The target is a putative phage cell wall peptidase of the NlpC/P60 family, from Paracoccaceae.

Target sequence: MSADPAIVIAAARAWLGTPYHDQASTIGAGCDCLGLARGVWRQIVGHEPTEIPPYGRGWGEIGQREVLAEGARQWMIQIDPLEAGPGSVVLFRMRENGIAKHVGILTGPDSFIHSYERLGVIEQPLTTAWQRRIAFAFLYPNPES

Starting binder sequence: MSDSEIDEEVREGLKIARKIMKIAKKKGKVTPMIKITYEIFMEIAEALLGNEKTLDKLDQLTNVLAILYALAYPFLN

All structures and binding effects described here come from computational prediction, and none has been measured.

## Variant 1

What happens when the starting binder takes threonine in place of Ile44 in helix 2, and histidine in place of Asn63 and alanine in place of Leu71 in helix 3?

Result: The variant is predicted to improve binding greatly and becomes the parent. Asn63 rested only against target Met94. Histidine keeps that contact, reaches target His102, Tyr116 and Trp130, and hydrogen-bonds to His102. Positions 44 and 71 have little or no target contact before or after. A polar ring settling among aromatic side chains is the likeliest source of the gain, though it is not tested alone.

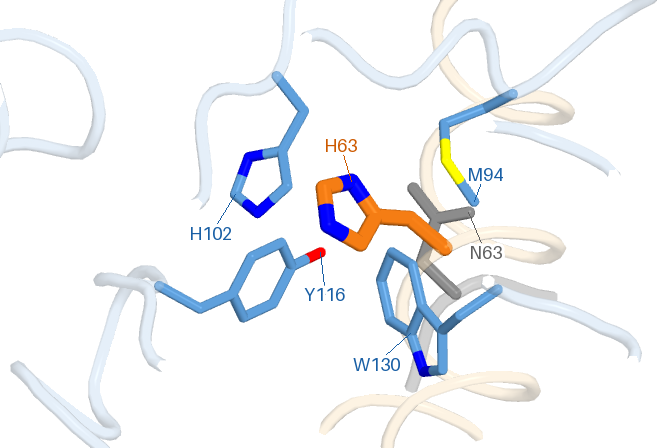
Histidine in place of Asn63 beside target Met94, His102, Tyr116 and Trp130, with the old side chain gray, the new one orange and the target's residues blue. These views use one predicted model apiece and draw its polar contacts as dashes; a bond that most other predictions lack is treated as absent in the text.

## Variant 2

How does the parent respond to glycine in place of Ala70 and glutamate in place of Pro74, both in helix 3?

Result: This is a better predicted binder, and both mutations are carried forward. Ala70 lay against target Gln124, which glycine only grazes, and Glu74 gives up proline's faint contact with target Pro125. Binder Ile67 now meets Gln124, and binder Asp59 meets target Met94, while the backbone of binder Ala66 loses a hydrogen bond to target Trp130. The helix may be seated a little differently, but the mutated residues' own contacts do not explain the gain.

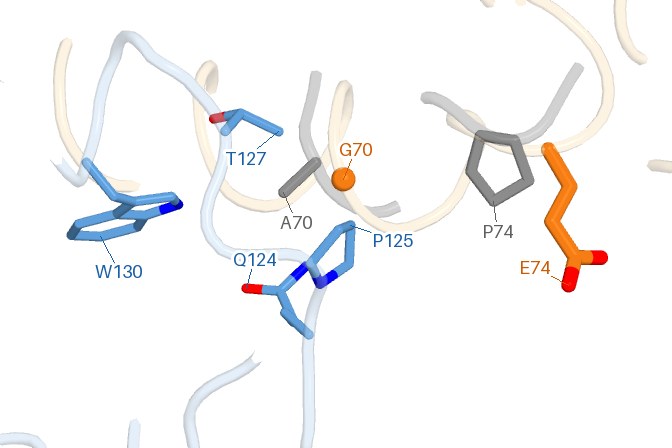
Glycine in place of Ala70 and glutamate in place of Pro74, near target Gln124, Pro125, Thr127 and Trp130.

## Variant 3

What follows from glutamine in place of Ile36 in helix 2, with valine in place of Leu55 and glutamine in place of Asp59 in helix 3?

Result: By the model, the variant is far less likely to bind, and the parent stays. No reliable bound arrangement emerges. In the parent, Ile36 touches target Leu119, Leu55 lies along target Arg95, and Asp59 forms a salt bridge with that arginine. Losing the charge pair and altering the nonpolar contacts could each contribute.

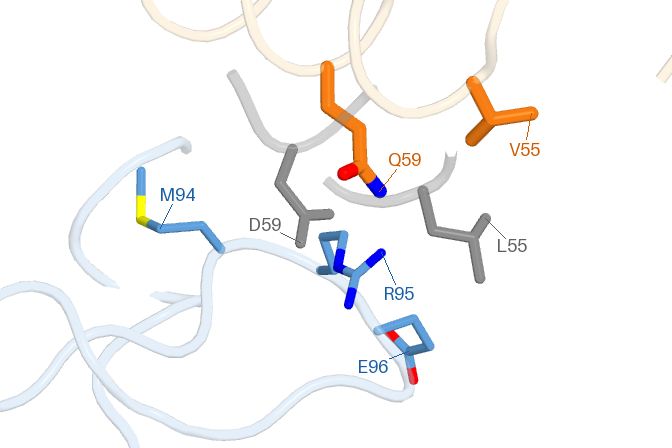
Glutamine in place of Asp59 and valine in place of Leu55, with target Met94, Arg95 and Glu96.

## Variant 4

What about tyrosine in place of Asp59 and aspartate in place of Val64, both in helix 3?

Result: The pair is predicted to be strongly deleterious and is dropped. The binder docks differently. Tyr59 leans on target Arg95 but cannot form a salt bridge, and Asp64 loses valine's contact with target Tyr116. Removing a charge from beside an arginine and placing one beside an aromatic ring are both plausible costs.

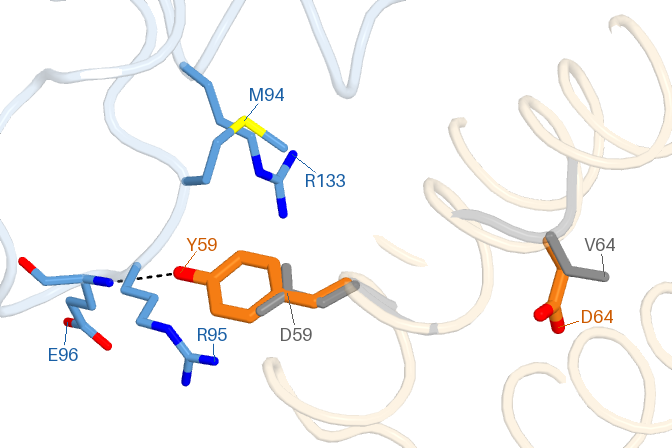
Tyrosine in place of Asp59 and aspartate in place of Val64, with the parent laid onto the new pose near target Met94, Arg95, Glu96 and Arg133.

## Variant 5

How does the binder fare with methionine in place of Glu43 in helix 2 and alanine in place of Gly70 in helix 3?

Result: It underperforms badly in silico, so the parent is kept. The model cannot place it on the target with confidence. Methionine lacks the charge for Glu43's salt bridge to target Arg118. Since variant 1 accommodated Ala70, the missing bridge is the stronger suspect.

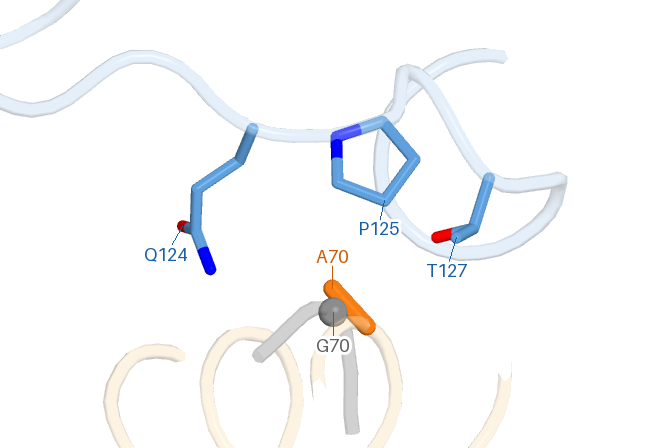
Alanine in place of Gly70, with the variant laid onto the parent's pose beside target Gln124, Pro125 and Thr127.

## Variant 6

What if helix 3 regains three starting residues: asparagine in place of His63, alanine in place of Gly70 and leucine in place of Ala71?

Result: The reversal is predicted to impair binding severely and is not kept. Asn63 touches target Met94 and Tyr116 but loses His102 and Trp130. Ala70 and Leu71 only skim the target, and binder Met33 and the backbone of Ile67 lose their hold on target Gln124. This supports a role for the histidine without isolating it.

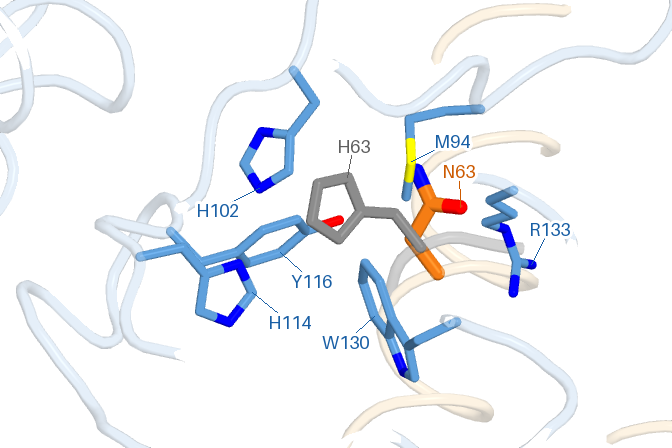
Asparagine in place of His63, among target Met94, His102, His114, Tyr116, Trp130 and Arg133.

## Variant 7

What is the effect of leucine in place of Glu43 in helix 2 and isoleucine in place of Ala66 in helix 3?

Result: The variant is a poorer predicted binder, and the parent stands. Leu43 loses the salt bridge to target Arg118, and the binder shifts position. Where Ala66 met only target Trp130, Ile66 also meets Tyr116, Leu119, Ile122 and Gln124. That wider contact belongs to a different docking arrangement and apparently does not make up for what is lost.

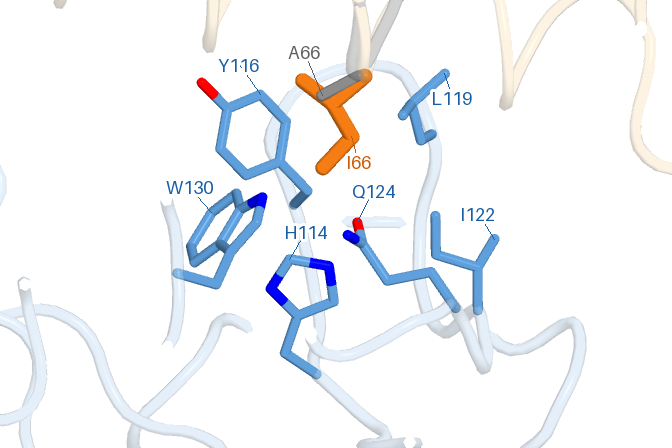
Isoleucine in place of Ala66, with the parent laid onto the new pose near target Tyr116, Leu119, Ile122, Gln124 and Trp130.

## Variant 8

What comes of histidine in place of Ile36 in helix 2, plus phenylalanine in place of Asp59 and glutamate in place of Thr62 in helix 3?

Result: A large impairment of binding is predicted, and none of the mutations is retained. His36 still touches target Leu119, while Glu62 loses threonine's light contact with target Met94 and Arg133. Phe59 lies against target Arg95 without a salt bridge, and binder Asp56 switches from target Lys101 to Arg95. As in variants 3 and 4, a steep decline accompanies the removal of Asp59, suggesting that its charge matters.

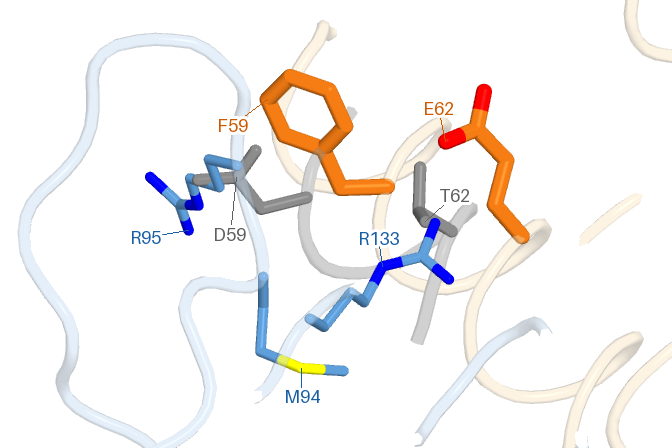
Phenylalanine in place of Asp59 and glutamate in place of Thr62, near target Met94, Arg95 and Arg133.

## Variant 9

Does asparagine in place of Glu52, in a binder loop, make a difference?

Result: The mutation is predicted to be neutral, and the parent keeps Glu52. Neither side chain holds a lasting contact with the target, which probably explains why this acid can go without cost.

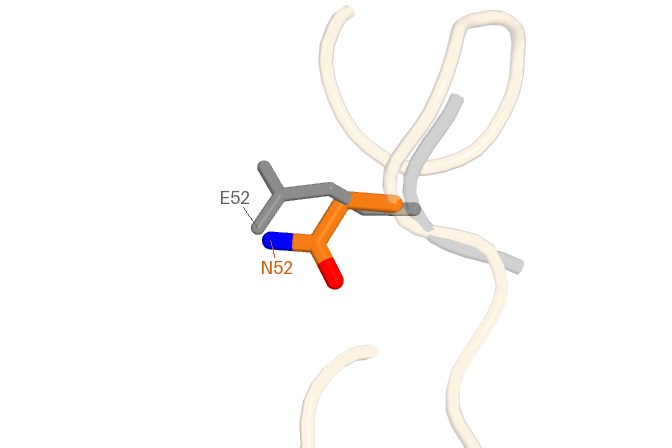
Asparagine in place of Glu52, with no target residue close enough to draw.

## Variant 10

What happens with arginine in place of Thr37 in helix 2 and glutamine in place of Leu55 in helix 3?

Result: The model makes this variant less likely to bind, and it is set aside. The binder adopts another orientation. Thr37 merely brushed target Leu119, whereas Arg37 sits near target Arg118, where the like charges may repel. Gln55 contacts target Glu96 instead of Arg95. Either mutation could be responsible.

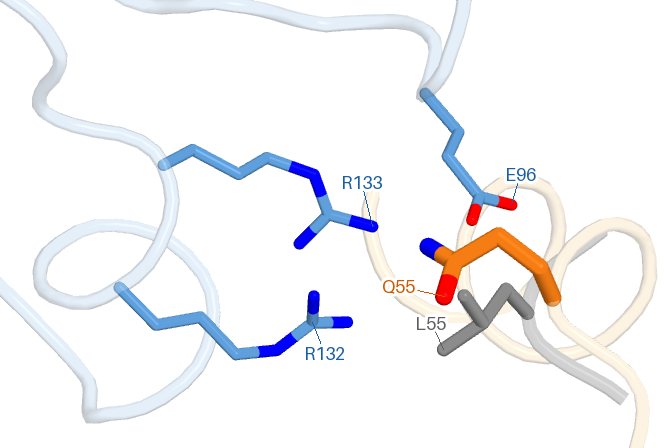
Glutamine in place of Leu55, with the parent laid onto the new pose near target Glu96, Arg132 and Arg133.

## Variant 11

What does phenylalanine in place of Glu43, in helix 2, do by itself?

Result: It is predicted to be highly deleterious, so Glu43 stays. No dependable complex is found. An aromatic ring can stack against arginine, but here it appears to be no substitute for the salt bridge to target Arg118. This single mutation strengthens the inference from methionine and leucine that the position needs its negative charge.

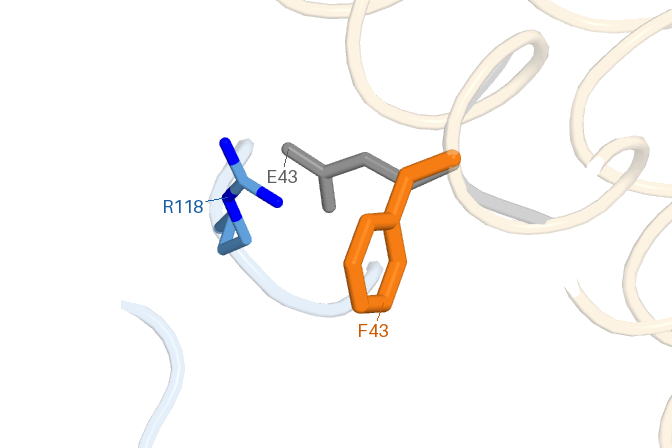
Phenylalanine in place of Glu43, with the variant laid onto the parent's pose beside target Arg118.

## Variant 12

How does the parent respond to tryptophan in place of Glu39 in helix 2, with asparagine in place of His63 and phenylalanine in place of Gly70 in helix 3?

Result: The variant falls far below the parent in silico and is discarded. Its position on the target is uncertain, so new contacts cannot be read. Histidine's aromatic contacts are presumably diminished again. Large rings replacing Glu39, at the fringe of target Arg118, and Gly70, near target Gln124 and Pro125, might also crowd the interface.

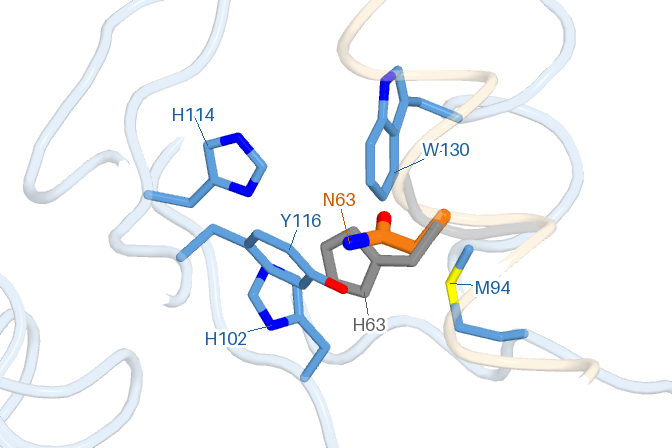
Asparagine in place of His63, with the variant laid onto the parent's pose among target Met94, His102, His114, Tyr116 and Trp130.

## Variant 13

What does leucine in place of Ala66, in helix 3, do by itself?

Result: The mutation is predicted to be beneficial, and this variant becomes the parent. Leucine keeps alanine's contact with target Trp130 and extends to target Arg133. It probably covers more of the nonpolar surface offered by the tryptophan ring and the arginine's carbon chain, and it also suits a helix well.

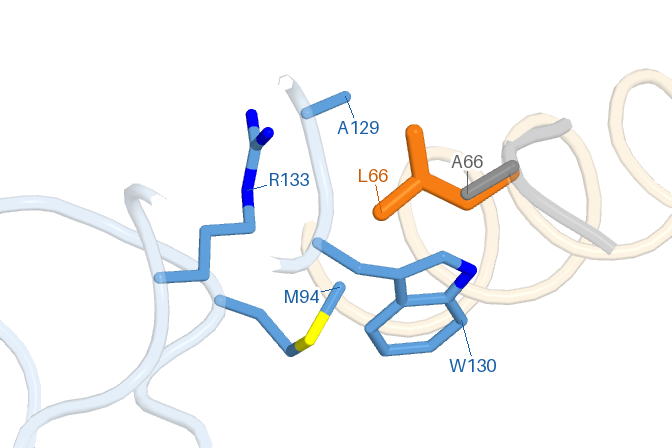
Leucine in place of Ala66, with target Met94, Ala129, Trp130 and Arg133.

## Variant 14

What follows from threonine in place of Ile40 in helix 2?

Result: Predicted binding is essentially unchanged, and Ile40 is retained. Isoleucine nestles against target Arg118 and Leu119. Threonine instead hydrogen-bonds to Arg118, which binder Ile36 now also touches. The new interactions seem to offset the lost packing.

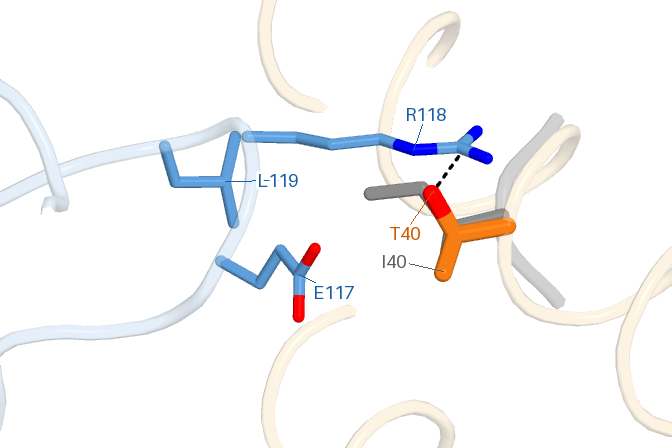
Threonine in place of Ile40, beside target Glu117, Arg118 and Leu119.

## Variant 15

What about tyrosine in place of Leu55 and phenylalanine in place of Leu66, both in helix 3?

Result: This is a poorer predicted binder, so both leucines stay. Tyr55 remains against target Arg95. Phe66 adds target Met94 and Ala129 to leucine's contacts with Trp130 and Arg133, while binder Met33 parts from target Gln124. The rings may be too bulky, but the contacts give no clear explanation and neither mutation is tested alone.

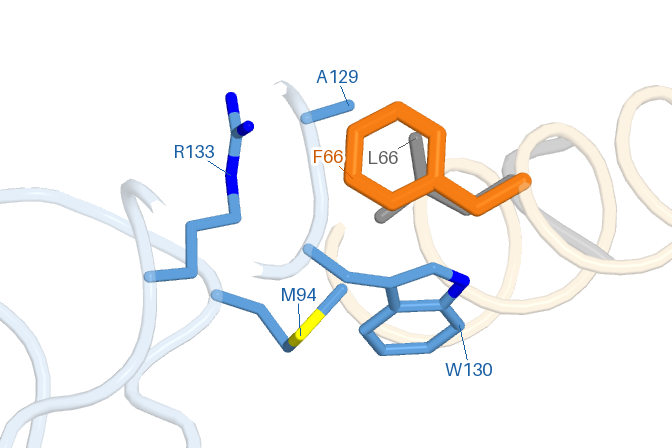
Phenylalanine in place of Leu66, with target Met94, Ala129, Trp130 and Arg133.

## Variant 16

How does the binder fare with glutamate in place of both Leu55 and His63 in helix 3?

Result: The pair is predicted to be neutral, leaving the parent in place. Glu55 keeps leucine's contact with target Arg95 and adds a salt bridge. Glu63 loses target His102 and Trp130 but still touches Met94 and Tyr116, and hydrogen-bonds to the tyrosine. A gain at one position may mask a loss at the other, or glutamate may serve adequately at both.

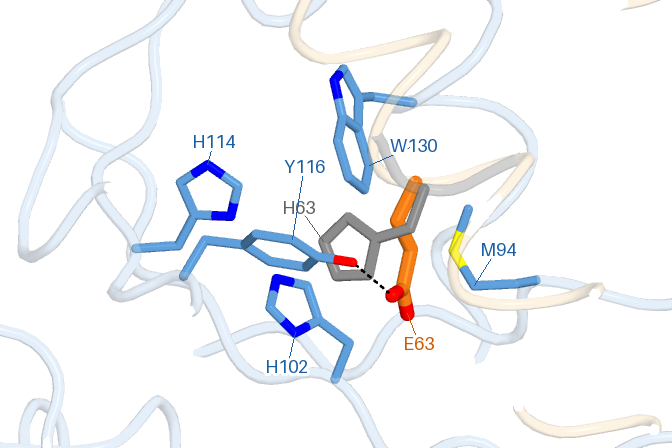
Glutamate in place of His63, among target Met94, His102, His114, Tyr116 and Trp130.

## The overall best design

Variant 13 is the best design and a far better predicted binder than the start, with a confidently modelled interface. It carries Thr44, His63, Leu66, Gly70, Ala71 and Glu74.

Final binder sequence: MSDSEIDEEVREGLKIARKIMKIAKKKGKVTPMIKITYEIFMETAEALLGNEKTLDKLDQLTHVLLILYGAAYEFLN

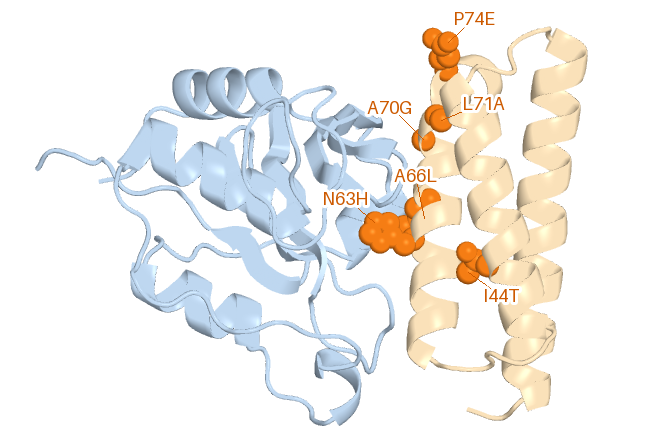
The whole final complex, with the target pale blue, the binder pale orange and the side chains that differ from the start as orange spheres.

## What this target wants

The predictions favor acidic binder residues facing the target's basic ones: Glu43 opposite Arg118 and Asp59 opposite Arg95. The evidence is direct for Glu43, while Asp59 is only ever changed in combination. Binder Asp56 pairs with target Lys101 but is untested.

In the middle of helix 3, they favor a side chain at 63 that both packs and hydrogen-bonds near target His102 and Tyr116. Histidine does this, and glutamate is tolerated alongside Glu55. Position 66 does best with a medium-sized nonpolar residue, leucine, against target Trp130 and Arg133. The best design also keeps 70 and 71 small, though their separate effects are unknown.

Binder Met33, Ile36, Val64 and Ile67 supply nonpolar contact across target Tyr116, Leu119, Ile122 and Gln124, and binder Tyr69 and Tyr73 cover target Thr127. Position 40 accepts isoleucine or threonine, and loop position 52 accepts glutamate or asparagine.

The predictions argue against neutralizing 43 or 59 and, more tentatively, against asparagine at 63, a charge at 64, a positive residue near target Arg118, and aromatic rings at 55 and 66 together. They do not reward added bulk simply because it touches more of the target.